The target is an HNH endonuclease.

Target sequence: MKMSKKRQEIWNKSGGKCWYCGCVLPEKGWHADHFEPVYRTTELVPVEQRKNPHMRKFRHDGGFEKPERDNQENLVPSCAPCNLFKATFPIEVFRKEIAQQIERARRSSVNFRTAERFGMIEVIDRPVLFWFEKQFQSKEVA

Starting binder sequence: MKAIDFLKILLEMEEDVYAHYKDEEGEIIRRGKVVIEDGKIDVYILINEELDLKEVKEVAKEAGFTVENYIDYYEFTKEKQ

Here is the predicted structure of the unmutated complex.
């Protein structure tokens, strides 16, 4: 199936790479992500905080709502995992979210901790840099 | 809440939304997205060890969705009537 012209233009911004992680995007299943957040994110209210425990409740979790940003210039190609992780977060919040993943894995997984103890995993302590940021690094010669 | 219950809620939603479920410490442990576009409802959820593919397919079928399994996520699609 052929991509629409608008969708093709977004794809072409990265040459078919995820804007954030840099993975090669499949022709299907990639997401046009709002780089600067537009919509609000919602969260489920825990059942113990509901008046009726059998009713689902949602509340805003501090995300943004900026409808003026719903435009082609603000759309970048993303893989589904990055799109879901970023959601409606600003880029620096998304960066912090990614930076926490190793500690979350270590905290929640005996398998991860065991593999690390036996040297099957080496954690590299480095700043989170997105693919798009690597494209803008200076080429200036001293 | 269990991951399968979070999925069931997403499949019942009919609005464009990113949805989170936080644990008791406030950490986001379940992430999903619902998209309404071109007469279709698409639902996305990250895969974790709590989701069994057989159960996911049963829940999707009951809700009228087709499902595709990718390495890191499921994609559910239904035509909006």
């Amino acid at each position: 199936m052929k991509m629409s012209k608008k969708r093709q233009e977004i794809w072409n911004k990265s040459g078919g790479k995820c804007w954030y992680c840099g993975c090669v995007l499949p022709e299907k299943g990639w997401h046009a992500d709002h780089f600067e957040p537009v919509y609000r994110t919602t969260e489920l209210v825990p059942v113990e905080q509901r008046k009726n425990p059998h009713m689902r409740k949602f509340r805003h979790d501090g995300g943004f709502e900026k409808p003026e940003r719903d435009n082609q210039e603000n759309l970048v190609p993303s893989c589904a995992p990055c799109n879901l992780f970023k959601a409606t977060f600003p880029i620096e919040v998304f960066r912090k979210e990614i930076a926490q993943q190793i500690e979350r894995a270590r905290r929640s997984s005996v398998n991860f901790r065991t593999a690390e103890r036996f040297g099957m995993i080496e954690v590299i302590d480095r700043p989170v840099l997105f693919w798009f940021e690597k494209q803008f690094q200076s080429k200036e010669v001293a | 809440m269990k991951a399968i219950d979070f999925l069931k809620i997403l499949l019942e939603m009919e609005e464009d939304v990113y949805a989170h479920y936080k644990d008791e410490e406030g950490e986001i442990i379940r992430r999903g997205k619902v998209v309404i576009e071109d007469g279709k409802i698409d639902v996305y959820i990250l895969i974790n060890e709590e989701l069994d593919l057989k159960e996911v397919k049963e829940v999707a079928k009951e809700a009228g969705f087709t499902v595709e399994n990718y390495i890191d996520y499921y994609e559910f699609t239904k035509e909006k009537q």

All structures and binding outcomes here are computational estimates, and none has been measured.

What happens when binder Tyr18 goes to Asn and Arg31 to Leu? Tyr18 pairs its backbone with target Thr42, hydrogen bonds to Asn83 and lies against Ala87 and Thr88. Binder Arg31 touches target Phe85 and forms a salt bridge with Glu97.

Prediction: The modelled interface deteriorates sharply, leaving no reliable placement for the binder. Losing the aromatic ring may matter, but the two effects cannot be separated.

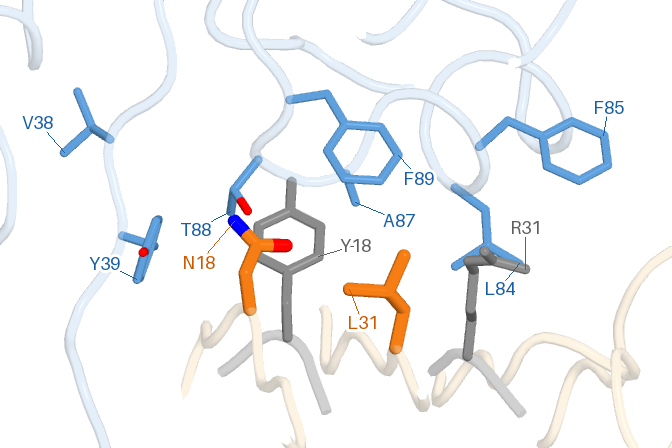
Tyr18 to Asn and Arg31 to Leu, with old side chains gray, new ones orange, and target residues, including Phe85, Ala87 and Thr88, blue. These views use one predicted model apiece and draw its polar contacts as dashes; the text follows the consensus of the predictions, so the two can differ.

What about binder Phe6 to Leu with Arg31 to Lys? Phe6, in the first helix, only grazes target Leu44, while Arg31 reaches from the second strand to target Glu97.

Prediction: Predicted binding is far weaker, and the binder's position is uncertain. Hydrophobicity and charge are conserved, so side-chain shape may be the issue.

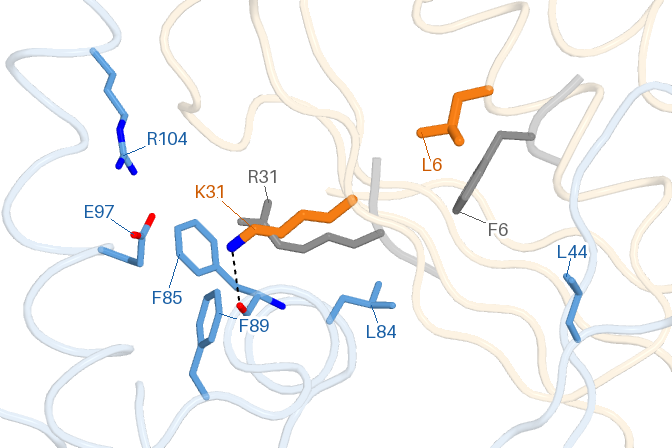
Phe6 to Leu and Arg31 to Lys, with target Leu44, Phe85 and Glu97.

How does binder Phe6 to Leu fare alongside Asp72 to Trp? Phe6 brushes target Leu44, and Asp72, in a loop, rests on target Pro81.

Prediction: This design greatly underperforms in silico, with no dependable complex. Phe6 to Leu is shared with the previous design and may disturb helix packing, though the bulky tryptophan could also contribute.

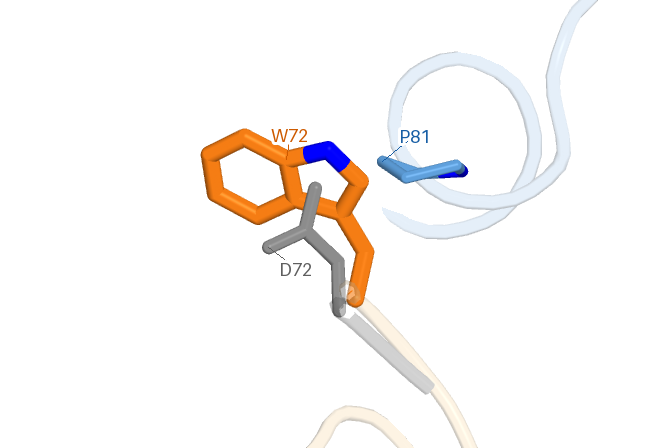
Asp72 to Trp beside target Pro81, with the variant laid onto the earlier design's pose.

What follows from binder Arg31 to Lys and Tyr44 to Glu? Arg31 meets target Phe85 and Glu97, while Tyr44, on the third strand, covers target His31 and Leu84.

Prediction: The design is predicted to bind worse, and its contacts cannot be trusted. A carboxylate is probably a poor neighbour for the target's leucine, although neither mutation is isolated.

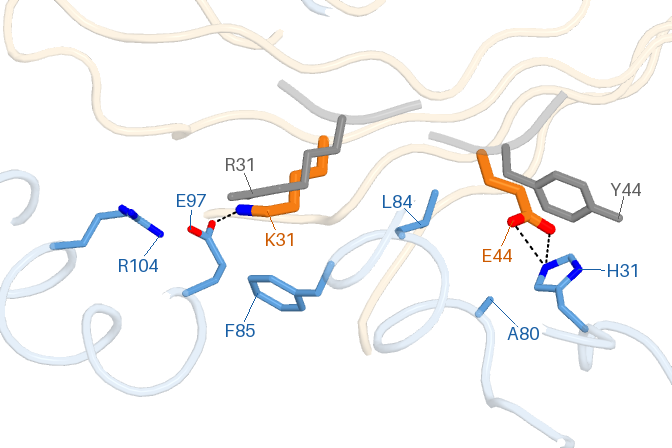
Arg31 to Lys and Tyr44 to Glu, with target His31, Leu84 and Glu97.

What if binder Met13 goes to Ile and Tyr44 to Lys? Met13 extends from the first helix to target Phe58, and Tyr44 lies against target His31 and Leu84.

Prediction: The pair is predicted to weaken binding. Lys44 hydrogen bonds to target His31 and touches Ala80 and Leu84, but binder positions 9 and 13 lose target Phe58, and binder Tyr21 loses target Leu44. The new bond may not repay the lost ring and packing.

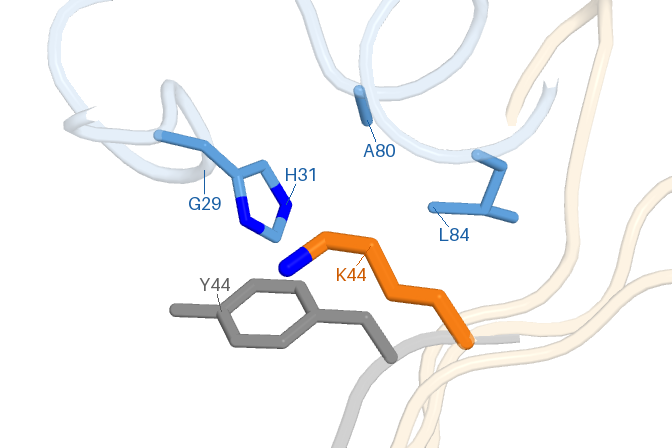
Tyr44 to Lys, with target His31, Ala80 and Leu84.

How do binder Met13 to Val and Arg31 to Phe compare with the running best, still the starting design? Met13 touches target Phe58, and Arg31 bridges to target Glu97 near the similarly charged target Arg104.

Prediction: Predicted binding is about the same. The binder shifts, Val13 makes no lasting contact, Phe31 settles on target Leu84 and Phe85, and binder Asp16 pairs with target Arg40. These gains may offset the lost salt bridge and helix contacts.

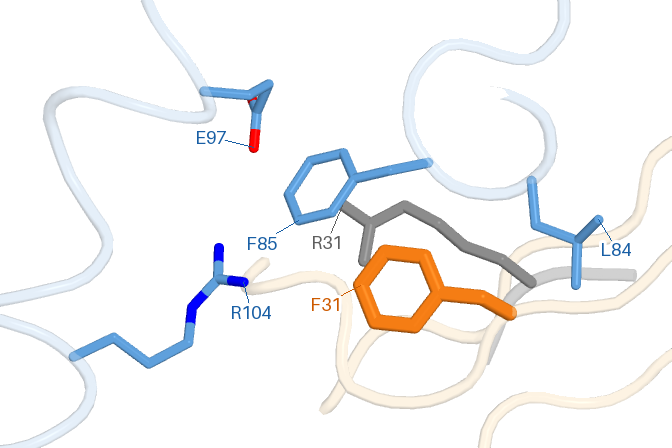
Arg31 to Phe, with target Leu84, Phe85, Glu97 and Arg104.

What comes of binder Tyr18 to Arg and Glu27 to Asp? Tyr18 sits against target Asn83, Ala87 and Thr88, and the loop residue Glu27 forms salt bridges with target Arg104 and Arg107.

Prediction: The design is predicted to bind far worse, without a credible arrangement. Arginine may fit the ring's site poorly, and the shorter aspartate may struggle to reach its partners.

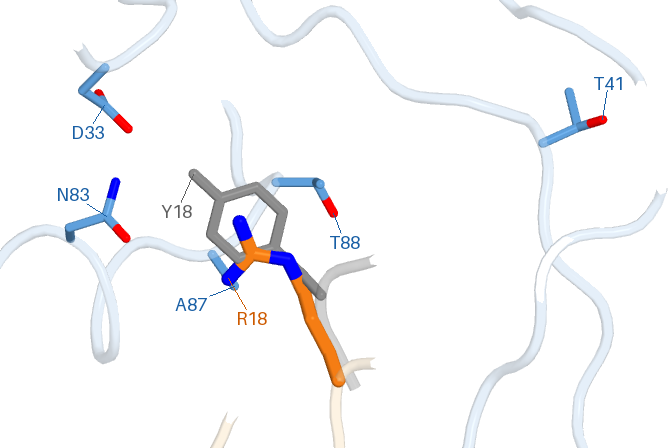
Tyr18 to Arg, with target Asn83, Ala87 and Thr88.

And if binder Tyr18 to Arg comes with Leu46 to Ala? Tyr18 occupies the site around target Ala87, while Leu46, on the third strand, contacts target Pro81, Leu84 and Phe85.

Prediction: Modelled binding is much weaker, with no clear docking position. Besides the missing ring, alanine probably leaves a hydrophobic patch poorly covered.

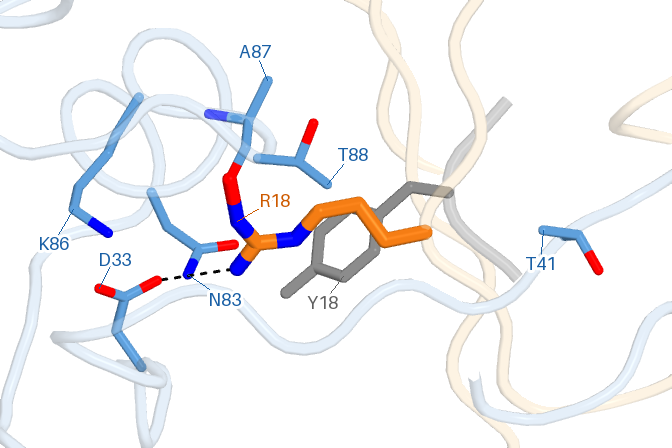
Tyr18 to Arg, with target Asn83, Lys86 and Ala87.

What is the effect of binder Tyr18 to Glu and Lys22 to Glu? Both lie on the first strand, with Tyr18 against target Ala87 and Thr88 and Lys22 salt-bridged to target Glu43.

Prediction: The modelled interface deteriorates severely, and no trustworthy pose emerges. Glu22 may repel target Glu43, while position 18 again trades a ring for a polar side chain.

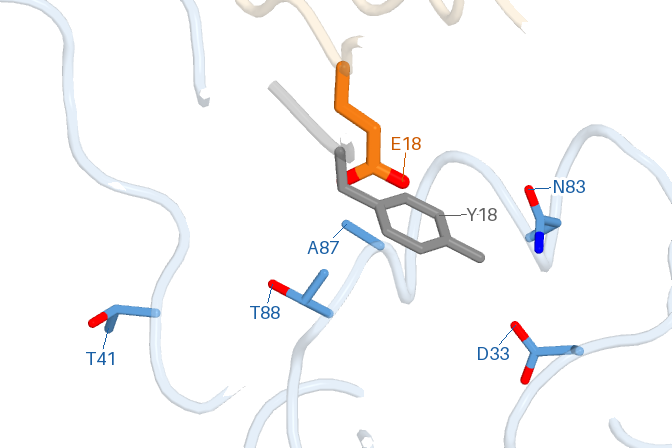
Tyr18 to Glu, with target Asp33, Asn83 and Ala87.

Where do binder Tyr18 to Phe and Lys33 to Leu lead? Tyr18 hydrogen bonds to target Asn83. Lys33, on the binder's second strand, bonds to target His31 and Asn83 and touches Leu84.

Prediction: The design underperforms in silico, and its placement is doubtful. Neither new side chain can hydrogen bond, which may leave target Asn83 without a partner.

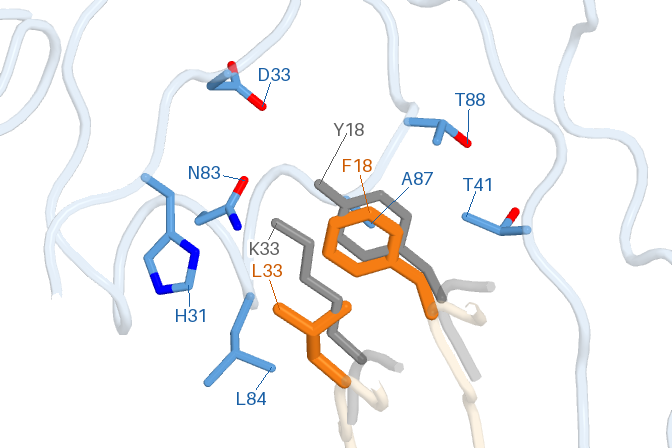
Tyr18 to Phe and Lys33 to Leu, with target His31, Asn83 and Leu84.

What if binder Tyr18 to Phe comes with Asp23 to Asn? Tyr18 both touches and hydrogen bonds to target Asn83, whereas Asp23 sits in a loop without lasting target contact.

Prediction: The design is predicted to bind better and becomes the running best, carrying both mutations forward. Phe18 loses the bond to target Asn83 but keeps the ring packing and backbone pairing, and binder Tyr21 gains target Pro46. Either mutation could be responsible, but the hydroxyl looks dispensable, casting suspicion on Lys33 to Leu in the previous design.

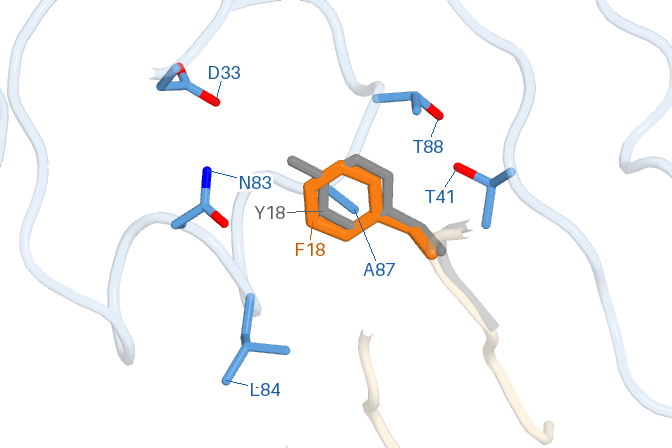
Tyr18 to Phe, with target Asn83, Ala87 and Thr88.

How does the binder's first strand take Ala19 to Trp and His20 to Tyr? Ala19 skims target Thr42. His20 touches target Thr41 and Phe89 and pairs its backbone with Thr42 and Leu44.

Prediction: Predicted binding is weaker. Trp19 reaches target Leu44 and Phe58, and Tyr20 spreads onto target Glu43 and Asp61, but binder Lys22 loses its salt bridge. The added bulk may bring strain that outweighs the extra contact.

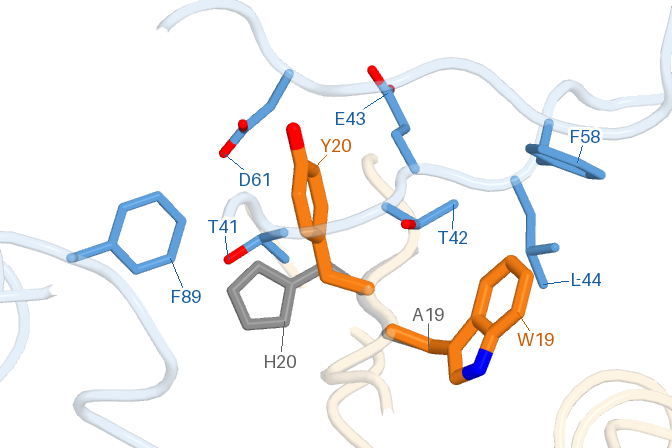
Ala19 to Trp and His20 to Tyr, with target Glu43, Leu44 and Phe58.

What do binder Arg30 to Leu and Ile47 to Thr do? Arg30, on the second strand, and Ile47, in a loop, make no persistent contact with the target.

Prediction: This design outperforms the running best in silico and replaces it, so both mutations are kept. Neither new residue engages the target, and the contacts do not explain the gain.

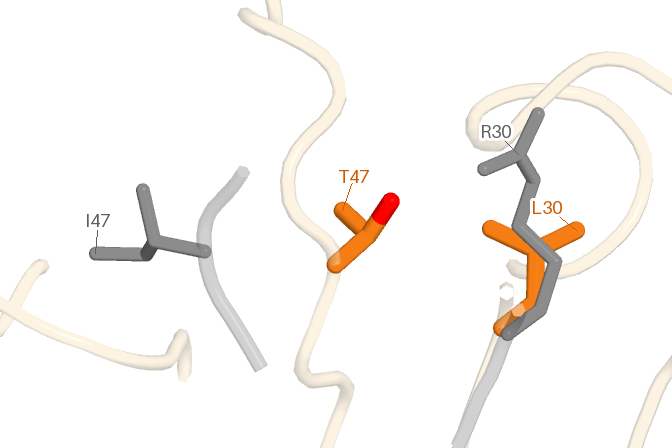
Arg30 to Leu and Ile47 to Thr, with no target residue near enough to draw.

What results from binder Met13 to Ala and His20 to Tyr? Met13 leans on target Phe58, and His20 on target Thr41 and Phe89.

Prediction: Modelled binding is essentially unchanged, and the running best stays. Ala13 loses contact, while Tyr20 keeps the backbone pairing and hydrogen bonds to target Asp61. Binder Lys22 again loses its bridge to target Glu43, suggesting that Trp19, more than this loss, caused the earlier decline.

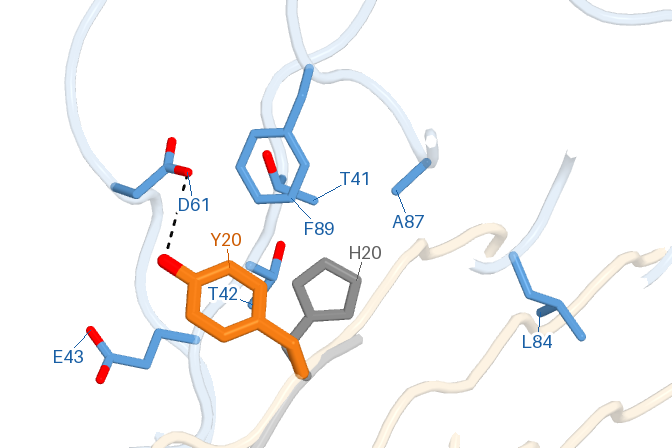
His20 to Tyr, with target Glu43, Asp61 and Phe89.

What about binder Asp5 to Glu and Val56 to Ala? They sit in the first and second helices, respectively, and neither regularly touches the target.

Prediction: The mutations are predicted to weaken binding. Both stay off the interface, while binder Leu46 loses target Pro81 and binder Lys33 gains target Leu84. Alanine might loosen the fold, but the contacts offer no clear explanation.

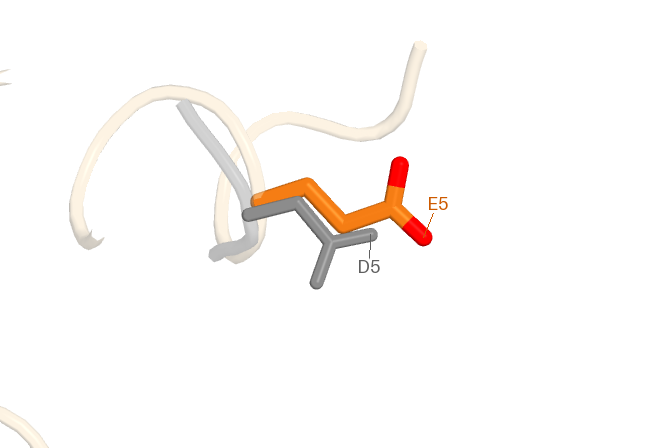
Asp5 to Glu, with no target residue close enough to show.

What happens with binder Phe6 to Met and Phe18 to Tyr? In the running best, Phe6 rests on target Leu44, and Phe18 on target Asn83, Ala87 and Thr88.

Prediction: The design performs about equally in silico and is not adopted. Met6 touches target Leu44 and Pro46, and Tyr18 bonds to target Asn83 and reaches Tyr39, while contacts along the binder's first helix rearrange. Either ring seems acceptable at position 18.

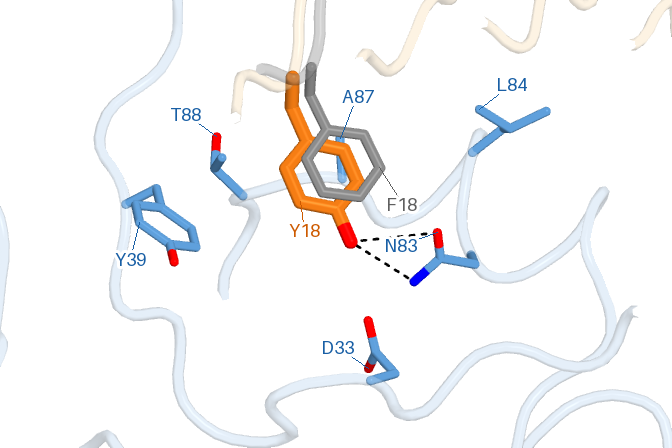
Phe18 to Tyr, with target Tyr39, Asn83 and Ala87.

How do binder Ile28 to Asn and Lys33 to Trp fare? Ile28, in a loop, lies against target Phe89, and Lys33 hydrogen bonds to target His31 and Asn83.

Prediction: Predicted binding is far weaker, with no convincing complex. Asparagine probably suits the target's phenylalanine poorly, and tryptophan may crowd a polar site, though their shares are unknown.

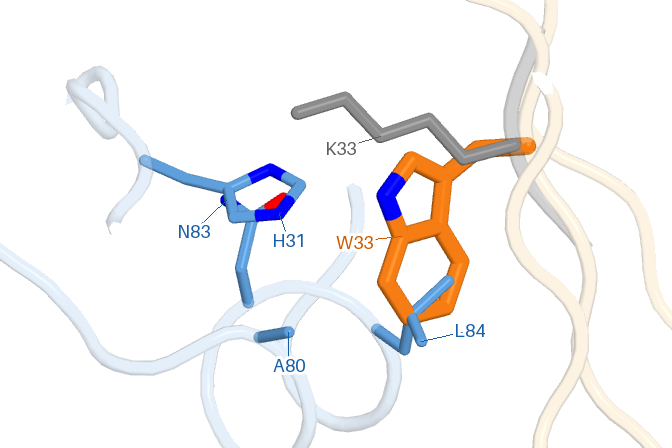
Lys33 to Trp laid onto the earlier design's pose, with target His31, Asn83 and Leu84.

The overall best design carries Tyr18 to Phe, Asp23 to Asn, Arg30 to Leu and Ile47 to Thr. It is predicted to bind far better than the start, with a confidently modelled interface.

Final binder sequence: MKAIDFLKILLEMEEDVFAHYKNEEGEIILRGKVVIEDGKIDVYILTNEELDLKEVKEVAKEAGFTVENYIDYYEFTKEKQ

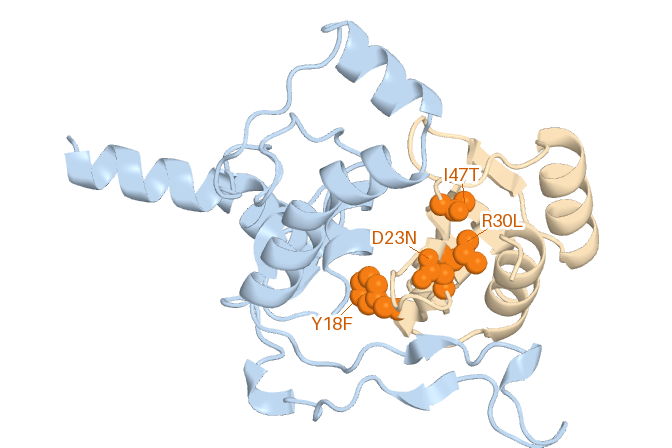
The final complex, with the target pale blue, the binder pale orange and side chains that differ from the start as orange spheres.

The predictions favor a binder strand whose positions 18 and 20 pair backbones with target Thr42 and Leu44, with Phe or Tyr at 18 and His or Tyr at 20. Around it, they favor hydrophobic cover: the first helix on target Leu44 and Phe58, binder Ile28 on target Phe89, and binder Tyr44 and Leu46 around target Leu84. The best model also keeps binder Lys33 bonded to target His31 and Asn83, and an acidic binder Glu27 facing target Arg104 and Arg107. Binder position 31 appears to accept Arg or Phe, and position 13 can shrink.

Because mutations came in pairs, the cautions are inferences. The predictions disfavor Asn or charged residues at binder position 18, charge at 44, hydrophobic replacements at 33, Leu at 6 and great bulk at 19. Positions away from the target also deserve care, since changing them moves predicted binding in both directions.